# Fitting a minibinder to a Herminiimonas GAF domain

A surface that mixes hydrocarbon with charge poses a chemical problem: a binder must cover the nonpolar patches without stripping water from charged groups it cannot pair. The target here, a GAF domain-containing protein from Herminiimonas, presents such a surface, with leucines and aromatic rings among acidic and basic side chains. All structures and binding effects described are computed predictions, not measurements.

Target sequence: MPQQANEMTAAGRAEHEDLAQVIARIERLGKGLFGVTACVVLLHAPDEVLAETAFSSSAHRFCAGLPLGEALQLMPEKASPFSPALGKVDNFEVRFCALQPLRDRAGNVVGRVALIHERTRDFTSGDGHWMVDLAALIERELHFSGFSAASSRTGS

Starting 65-residue minibinder: MRRRLTPDERRRLEVAAEFYRLVIRVNTRLLARSRDPGERAELRRDIREAARSLARVERILAADQ

Predicted complex (target, then binder):
Amino acid sequence: MPQQANEMTAAGRAEHEDLAQVIARIERLGKGLFGVTACVVLLHAPDEVLAETAFSSSAHRFCAGLPLGEALQLMPEKASPFSPALGKVDNFEVRFCALQPLRDRAGNVVGRVALIHERTRDFTSGDGHWMVDLAALIERELHFSGFSAASSRTGS
Amino acid sequence: MRRRLTPDERRRLEVAAEFYRLVIRVNTRLLARSRDPGERAELRRDIREAARSLARVERILAADQ
Repeated sequence: MPQQANEMTAAGRAEHEDLAQVIARIERLGKGLFGVTACVVLLHAPDEVLAETAFSSSAHRFCAGLPLGEALQLMPEKASPFSPALGKVDNFEVRFCALQPLRDRAGNVVGRVALIHERTRDFTSGDGHWMVDLAALIERELHFSGFSAASSRTGS
Repeated sequence: MRRRLTPDERRRLEVAAEFYRLVIRVNTRLLARSRDPGERAELRRDIREAARSLARVERILAADQ
């Protein structure tokens, strides 16, 4: 029993670590791709496990607190050198944020991807195309990992 | 003739190439596990599109040499 439980737990942890590893890699690539101070992926869940993940860094906490809409949100909508900071994260003030909801196949919002930057920044049509591709990659990985908001709701 | 990429432009294209390689790897892994014909068709389509994007980026980087 303990060895079988350990094997199943190890396999479960390996699959969970594979998703976590992919997400971390996506965050690193998103930072570089957009040239921003941070790229943050947050997954919605009914329990505290993903809430703890949302608090894994100051950047994650800031992005978890942003109001999430139905579509891409740019904050500020138009770059200006005179716009006030949106907030503070560790050692920098956030002066630009792009926030994209992540959806399951049923269309339910199951998370978000956020870009945060310490300077004002334009968001071009090329950035828009990359954001669509980035979100699609994350959503694809969630679908195949079995992640689902509907699955979460049945546990109450 | 052609303008050289700035160091920042080159760096961001190198990241884009890495991103599209990741898209291909993830979708290829998922294709190996999928048994649904509709899912498999979508994955193949996404792999082809990512491969085309990767090839375009690699051509731009090669031309900058």

The binder meets the site mainly through its first helix, assisted by its second. Substitutions are always in the binder, and target residues are labelled as such. Each mutant is compared with the working design, the best so far, and replaces it only if predicted to improve on it.

## 1. Positions 15 and 23

With tyrosine in place of both Val15 and Val23, the mutant is probably a stronger binder than the starting sequence. In the first helix, Tyr15 keeps valine's contacts with target Leu29 and Gly32, though not Leu33, while Tyr23 extends from target Leu137 to Ala136. Binder Glu42 also gains a salt bridge to target Arg140. The rings plausibly cover more nonpolar surface, but neither can be credited alone. Both enter the working design.

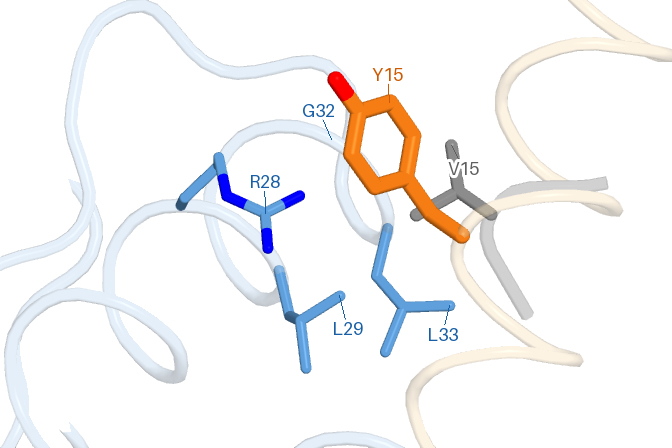
Tyrosine (orange) in place of Val15 (gray), with target Arg28, Leu29, Gly32 and Leu33 (blue). Dashes in these pictures mark polar contacts in a single prediction; the text goes by what most predictions agree on, which may be fewer bonds.

## 2. Positions 15 and 30

Glutamine in place of Tyr15, with glutamate in place of Leu30, reduces predicted binding. Gln15 retains target Gly32 but loses Leu29. Glu30 trades leucine's packing against target Arg140, His143 and Phe144 for a salt bridge to target Arg105. The new ion pair apparently cannot repay the lost nonpolar contact.

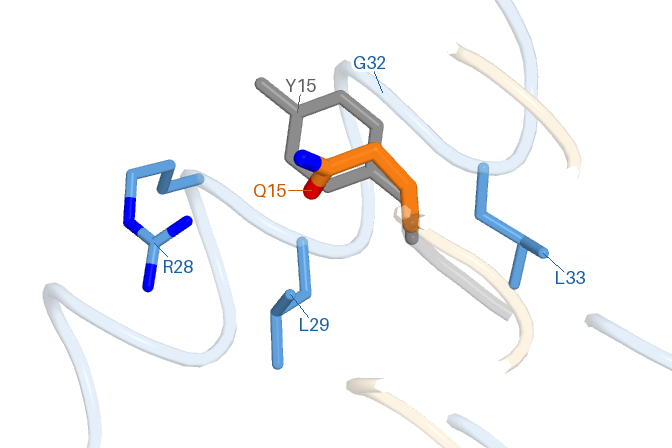
Glutamine in place of Tyr15, near target Leu29, Gly32 and Leu33.

## 3. Position 12

Calculations indicate that isoleucine in place of Arg12 disfavors complex formation. Arginine, despite lying near the like charge of target Arg121, hydrogen-bonds to the backbone of target Leu33 and rests against Phe34. Isoleucine only grazes target Gly32 and Leu33, suggesting that reach and polarity are useful here.

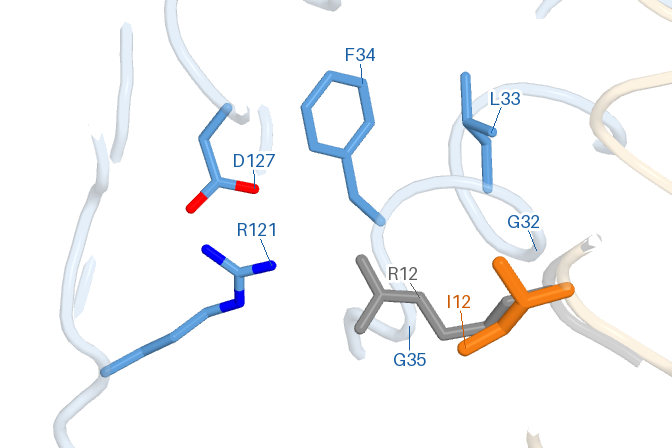
Isoleucine in place of Arg12, near target Leu33, Phe34 and Arg121.

## 4. Position 29

With isoleucine in place of Arg29, predicted binding strength is far lower than for the working design. Both side chains touch target Phe144, but only arginine forms a salt bridge to target Glu141. Losing that bridge may contribute, as may isoleucine's branched shape; this mutant cannot separate the two.

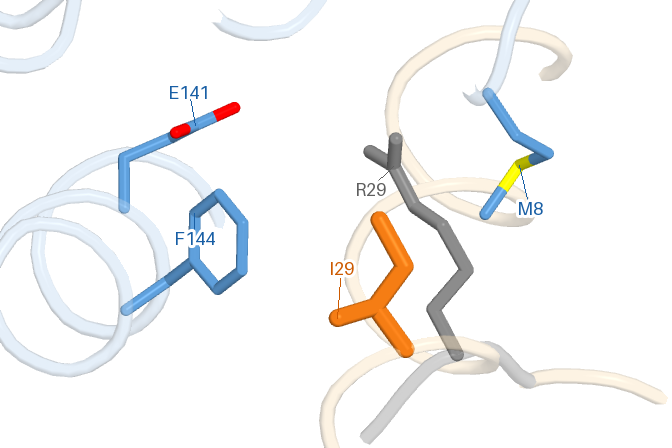
Isoleucine in place of Arg29, near target Glu141 and Phe144.

## 5. Position 26

The binder bearing asparagine in place of Val26 is expected to hold the target less well. Valine nestles among target Leu137, Arg140 and Glu141, whereas asparagine offers a hydrogen bond to that glutamate instead. Charged side chains have hydrocarbon stems, which probably make this spot more nonpolar than it looks.

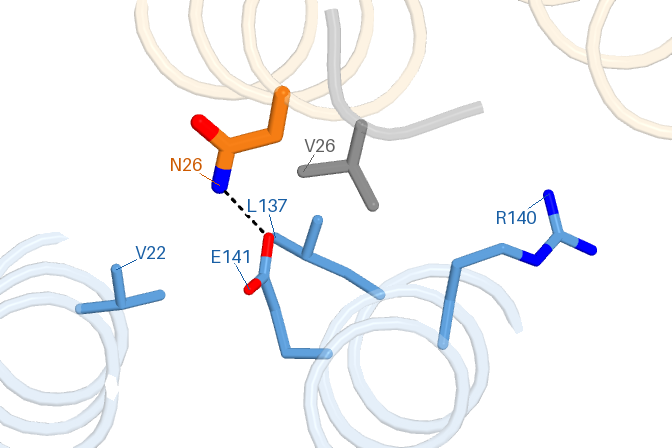
Asparagine in place of Val26, near target Leu137, Arg140 and Glu141.

## 6. Positions 18, 23 and 33

With methionine in place of both Glu18 and Arg33, and leucine in place of Tyr23, modelled binding moves sharply downward. Met18 preserves the contact with target Leu29, and Leu23 keeps target Leu137 but not Ala136. Met33 still touches target Phe144 but cannot make arginine's hydrogen bonds to the backbone of target His143 and Phe144. Binder Tyr20 also loses its hydrogen bond to target Asp133. These polar losses are plausible causes, though no substitution is isolated.

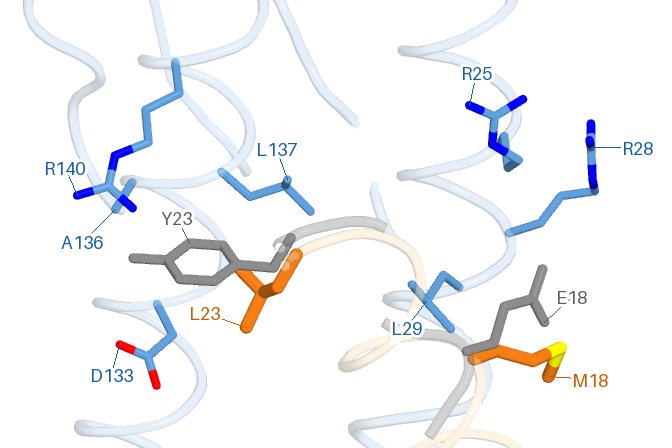
Leucine in place of Tyr23 and methionine in place of Glu18, with target Arg25, Leu29, Ala136 and Leu137.

## 7. Position 20

With alanine in place of Tyr20, the mutant is probably a weaker binder than the working design. The hydrogen bond to target Asp133 disappears, and alanine finds no lasting contact, presumably because it is too short. The salt bridge from binder Arg29 to target Glu141 also lapses, so the cost may not be purely local.

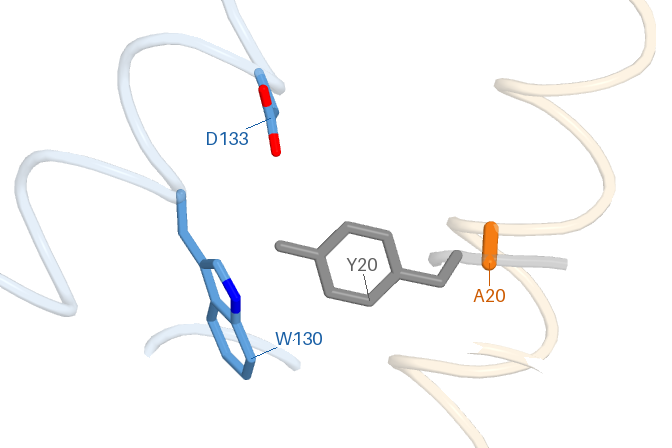
Alanine in place of Tyr20, near target Trp130 and Asp133.

## 8. Positions 3, 23 and 46

Isoleucine in place of Arg3, leucine in place of Tyr23 and threonine in place of Asp46 together boost predicted binding. Position 3, in a loop, has no persistent target contact either way. Leu23 keeps target Leu137 but not Ala136, and Thr46, in the second helix, merely brushes target Arg140, with which aspartate formed a salt bridge.

Elsewhere, binder Phe19 gains target Leu29 and Trp130, and binder Arg25 pairs with target Glu17. Against this, the binder loses Tyr20's hydrogen bond, Arg12's packing against target Phe34 and Val26's against target Leu137. The local contacts do not explain the gain, which may reflect a resettled interface. All three substitutions are carried forward.

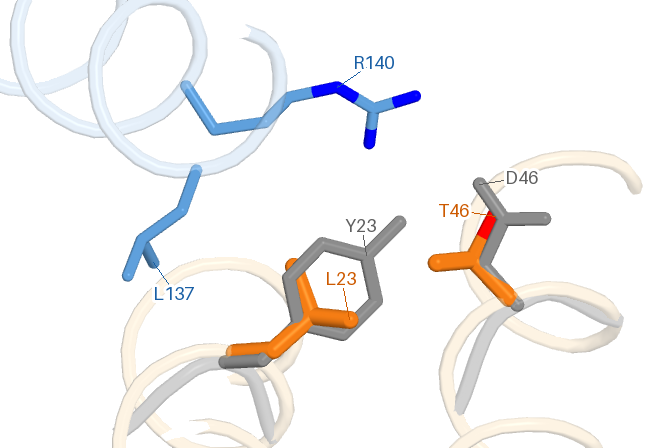
Leucine in place of Tyr23 and threonine in place of Asp46, near target Leu137 and Arg140, with the old binder superimposed on the new pose.

## 9. Positions 15 and 35

Serine in place of Tyr15, with glutamate in place of Arg35, is calculated to disfavor the complex strongly. Tyrosine now spans target Leu29, Gly32 and Leu33; serine reaches only the glycine. Binder Ala16 and Phe19 also lose target Trp130. Position 35, in a loop, stays clear of the target, making the missing ring the likelier cause, although the charge reversal could matter.

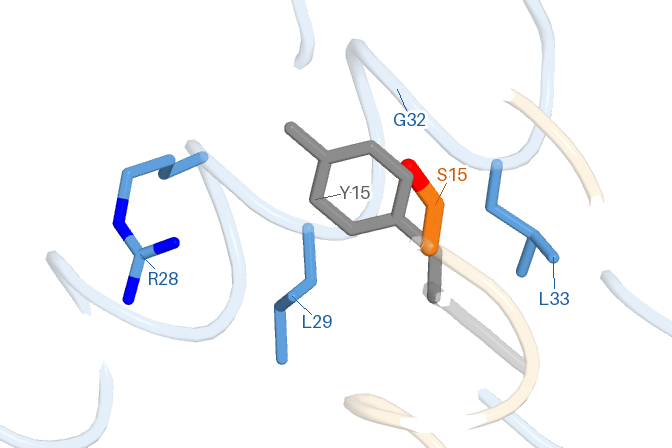
Serine in place of Tyr15, near target Leu29, Gly32 and Leu33.

## 10. Positions 12 and 29

With glutamine in place of Arg12 and isoleucine in place of Arg29, computed binding strength falls far below the working design's. Gln12 hydrogen-bonds to the backbone of target Leu33 and touches Trp130, where arginine now only skims the surface. Position 29 contacts target Phe144 before and after, with no salt bridge to lose. Binder Tyr15, Ala16 and Phe19 each shed some packing. Isoleucine's poor showing in mutant 4 makes it a suspect, but glutamine is not cleared.

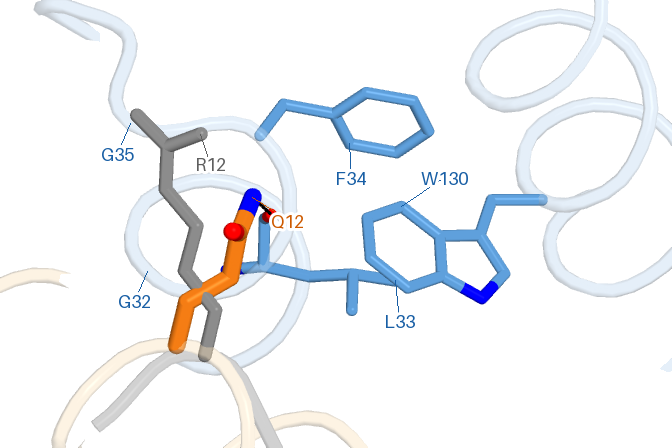
Glutamine in place of Arg12, near target Leu33, Phe34 and Trp130.

## 11. Positions 15 and 27

The binder bearing histidine in place of Tyr15 and tyrosine in place of Asn27 is predicted to hold the target far less well. The substitutions remove the ring covering target Leu29, Gly32 and Leu33 and the amide bonded to target Arg140. No reliable bound arrangement emerges, so the new contacts cannot be read.

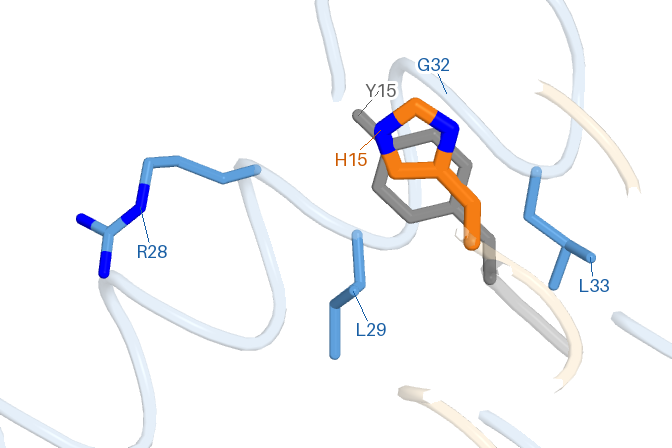
Histidine in place of Tyr15, with target Leu29, Gly32 and Leu33.

## 12. Positions 18, 28 and 30

With threonine in place of Glu18, glycine in place of Thr28 and glutamine in place of Leu30, modelled binding drops steeply. Thr18 keeps target Leu29 but forfeits glutamate's present salt bridge to target Arg25. Gln30 scarcely reaches target Arg140 and abandons His143 and Phe144. Position 28 does not engage the target, but glycine tends to destabilize helices. Any of these could contribute.

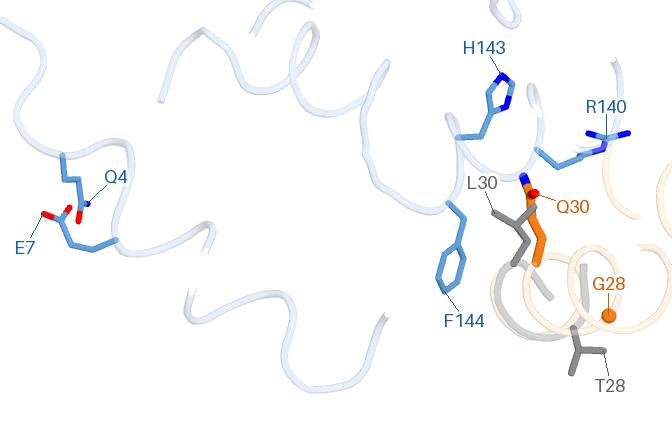
Glutamine in place of Leu30 and glycine in place of Thr28, with target Arg140, His143 and Phe144.

## 13. Position 19

With isoleucine in place of Phe19, the mutant is probably a stronger binder than the working design. Isoleucine keeps target Leu29 and Leu137 while giving up Trp130, Asp133 and Leu134. Binder Arg12 now settles against target Leu33 and Trp130, and Tyr20 trades contact with that tryptophan for its hydrogen bond to target Asp133. The smaller side chain may let its neighbors fit better. Ile19 joins the working design.

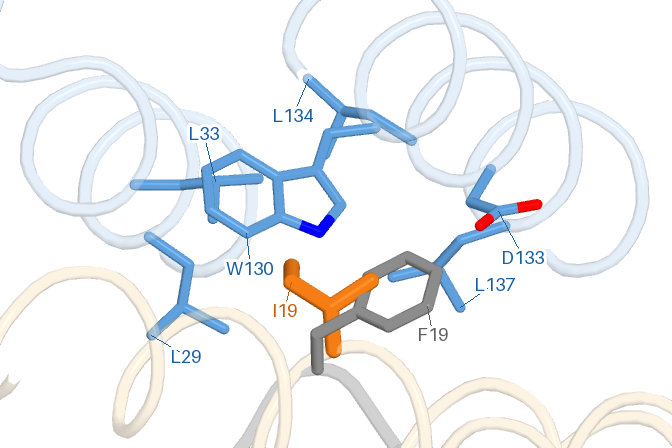
Isoleucine in place of Phe19, near target Leu29, Trp130 and Leu137.

## 14. Positions 20 and 26

Tryptophan in place of Tyr20, with leucine in place of Val26, greatly reduces predicted binding. Trp20 maintains the hydrogen bond to target Asp133 and adds contact with Trp130, while binder Arg12 gains polar partners. Leu26, however, retains only target Glu141, losing Arg140 and Phe144. A poor fit at position 26 is plausible, though either larger side chain could be responsible.

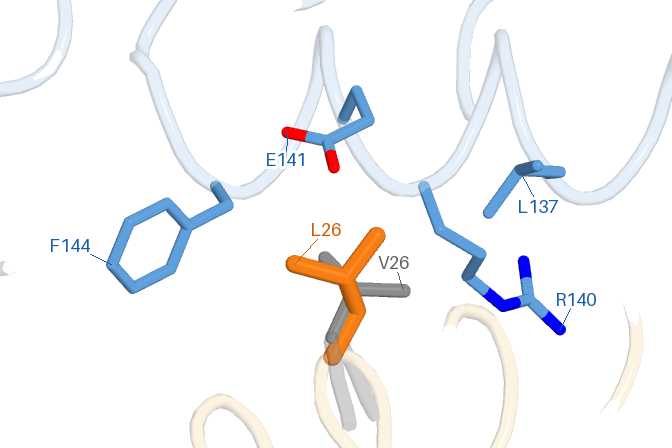
Leucine in place of Val26, near target Arg140, Glu141 and Phe144.

## 15. Positions 15 and 27

Calculations indicate that serine in place of Tyr15, with tyrosine in place of Asn27, strongly disfavors complex formation. Again the ring over target Leu29, Gly32 and Leu33 and the amide at target Arg140 are removed, and the binder's placement is too uncertain to interpret. Both mutants containing Tyr27 behave this way, but neither tests it alone.

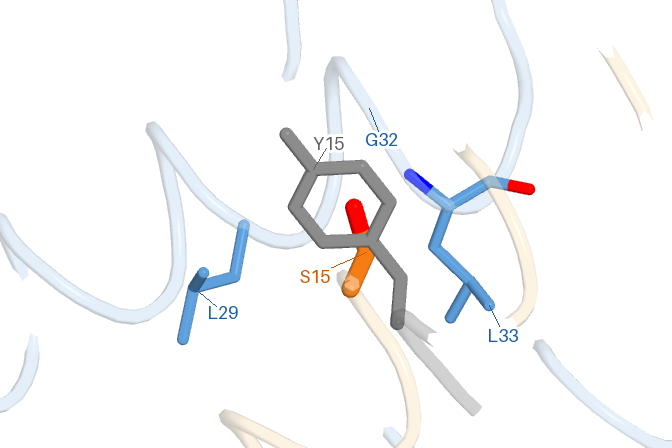
Serine in place of Tyr15, with target Leu29, Gly32 and Leu33.

## 16. Position 29

With alanine in place of Arg29, predicted binding strength seems about level with the working design's, so arginine stays. Alanine preserves the contact with target Phe144, although binder Arg12 loses target Leu33. Arginine makes no salt bridge in this background and appears dispensable. Isoleucine's earlier penalty may therefore owe something to its branched shape, which suits helices less well than alanine's.

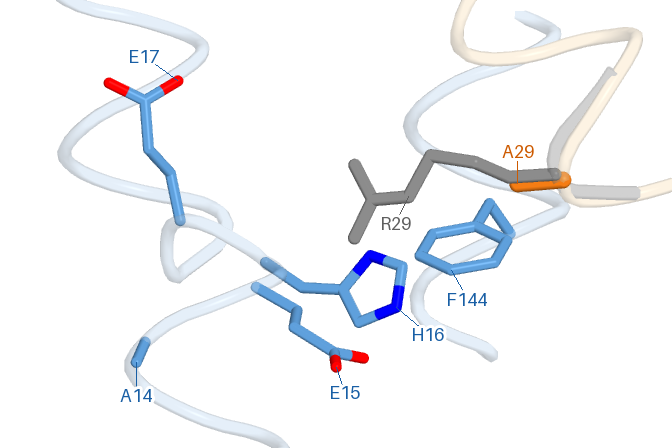
Alanine in place of Arg29, near target Phe144 and Glu15.

## What the target asks of a binder

The best design is mutant 13, predicted to bind far better than the start and with a confidently modelled interface. It differs from the starting binder at Ile3, Tyr15, Ile19, Leu23 and Thr46.

Final sequence: MRIRLTPDERRRLEYAAEIYRLLIRVNTRLLARSRDPGERAELRRTIREAARSLARVERILAADQ

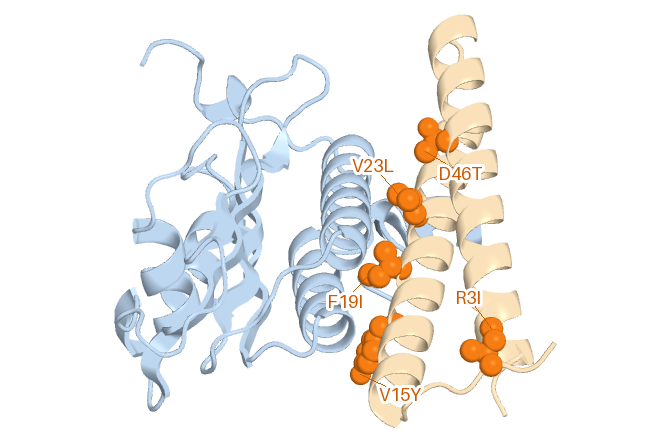
The final complex, with the target pale blue, the binder pale orange and side chains that differ from the start shown as orange spheres.

The predictions favor a nonpolar stripe along the binder's first helix. Tyr15 covers target Leu29, Gly32 and Leu33; Ile19, Leu22 and Leu23 gather around target Leu137; and compact Val26 and Leu30 meet target Arg140 and Phe144. Shape appears to matter more than bulk, since isoleucine outperforms phenylalanine at position 19.

Polar side chains line this stripe. Long Arg12 reaches target Leu33 and Trp130, Glu18 pairs with target Arg25, Tyr20 bonds to target Asp133, Asn27 to target Arg140, and Arg33 to the backbone of target Phe144. From the second helix, Glu39 and Glu42 pair with target Arg105 and Arg140, respectively. Of these binder positions, only 12 and 20 are tested singly.

The predictions argue against isoleucine at 12 or 29, alanine at 20 and asparagine at 26, while tolerating alanine at 29. Less directly, from combined substitutions, they discourage smaller polar residues at 15, polar residues at 30, tyrosine at 27 and enlarging 20 and 26 together. Above all, they favor keeping well-fitted nonpolar contacts over trading them for a new hydrogen bond or salt bridge.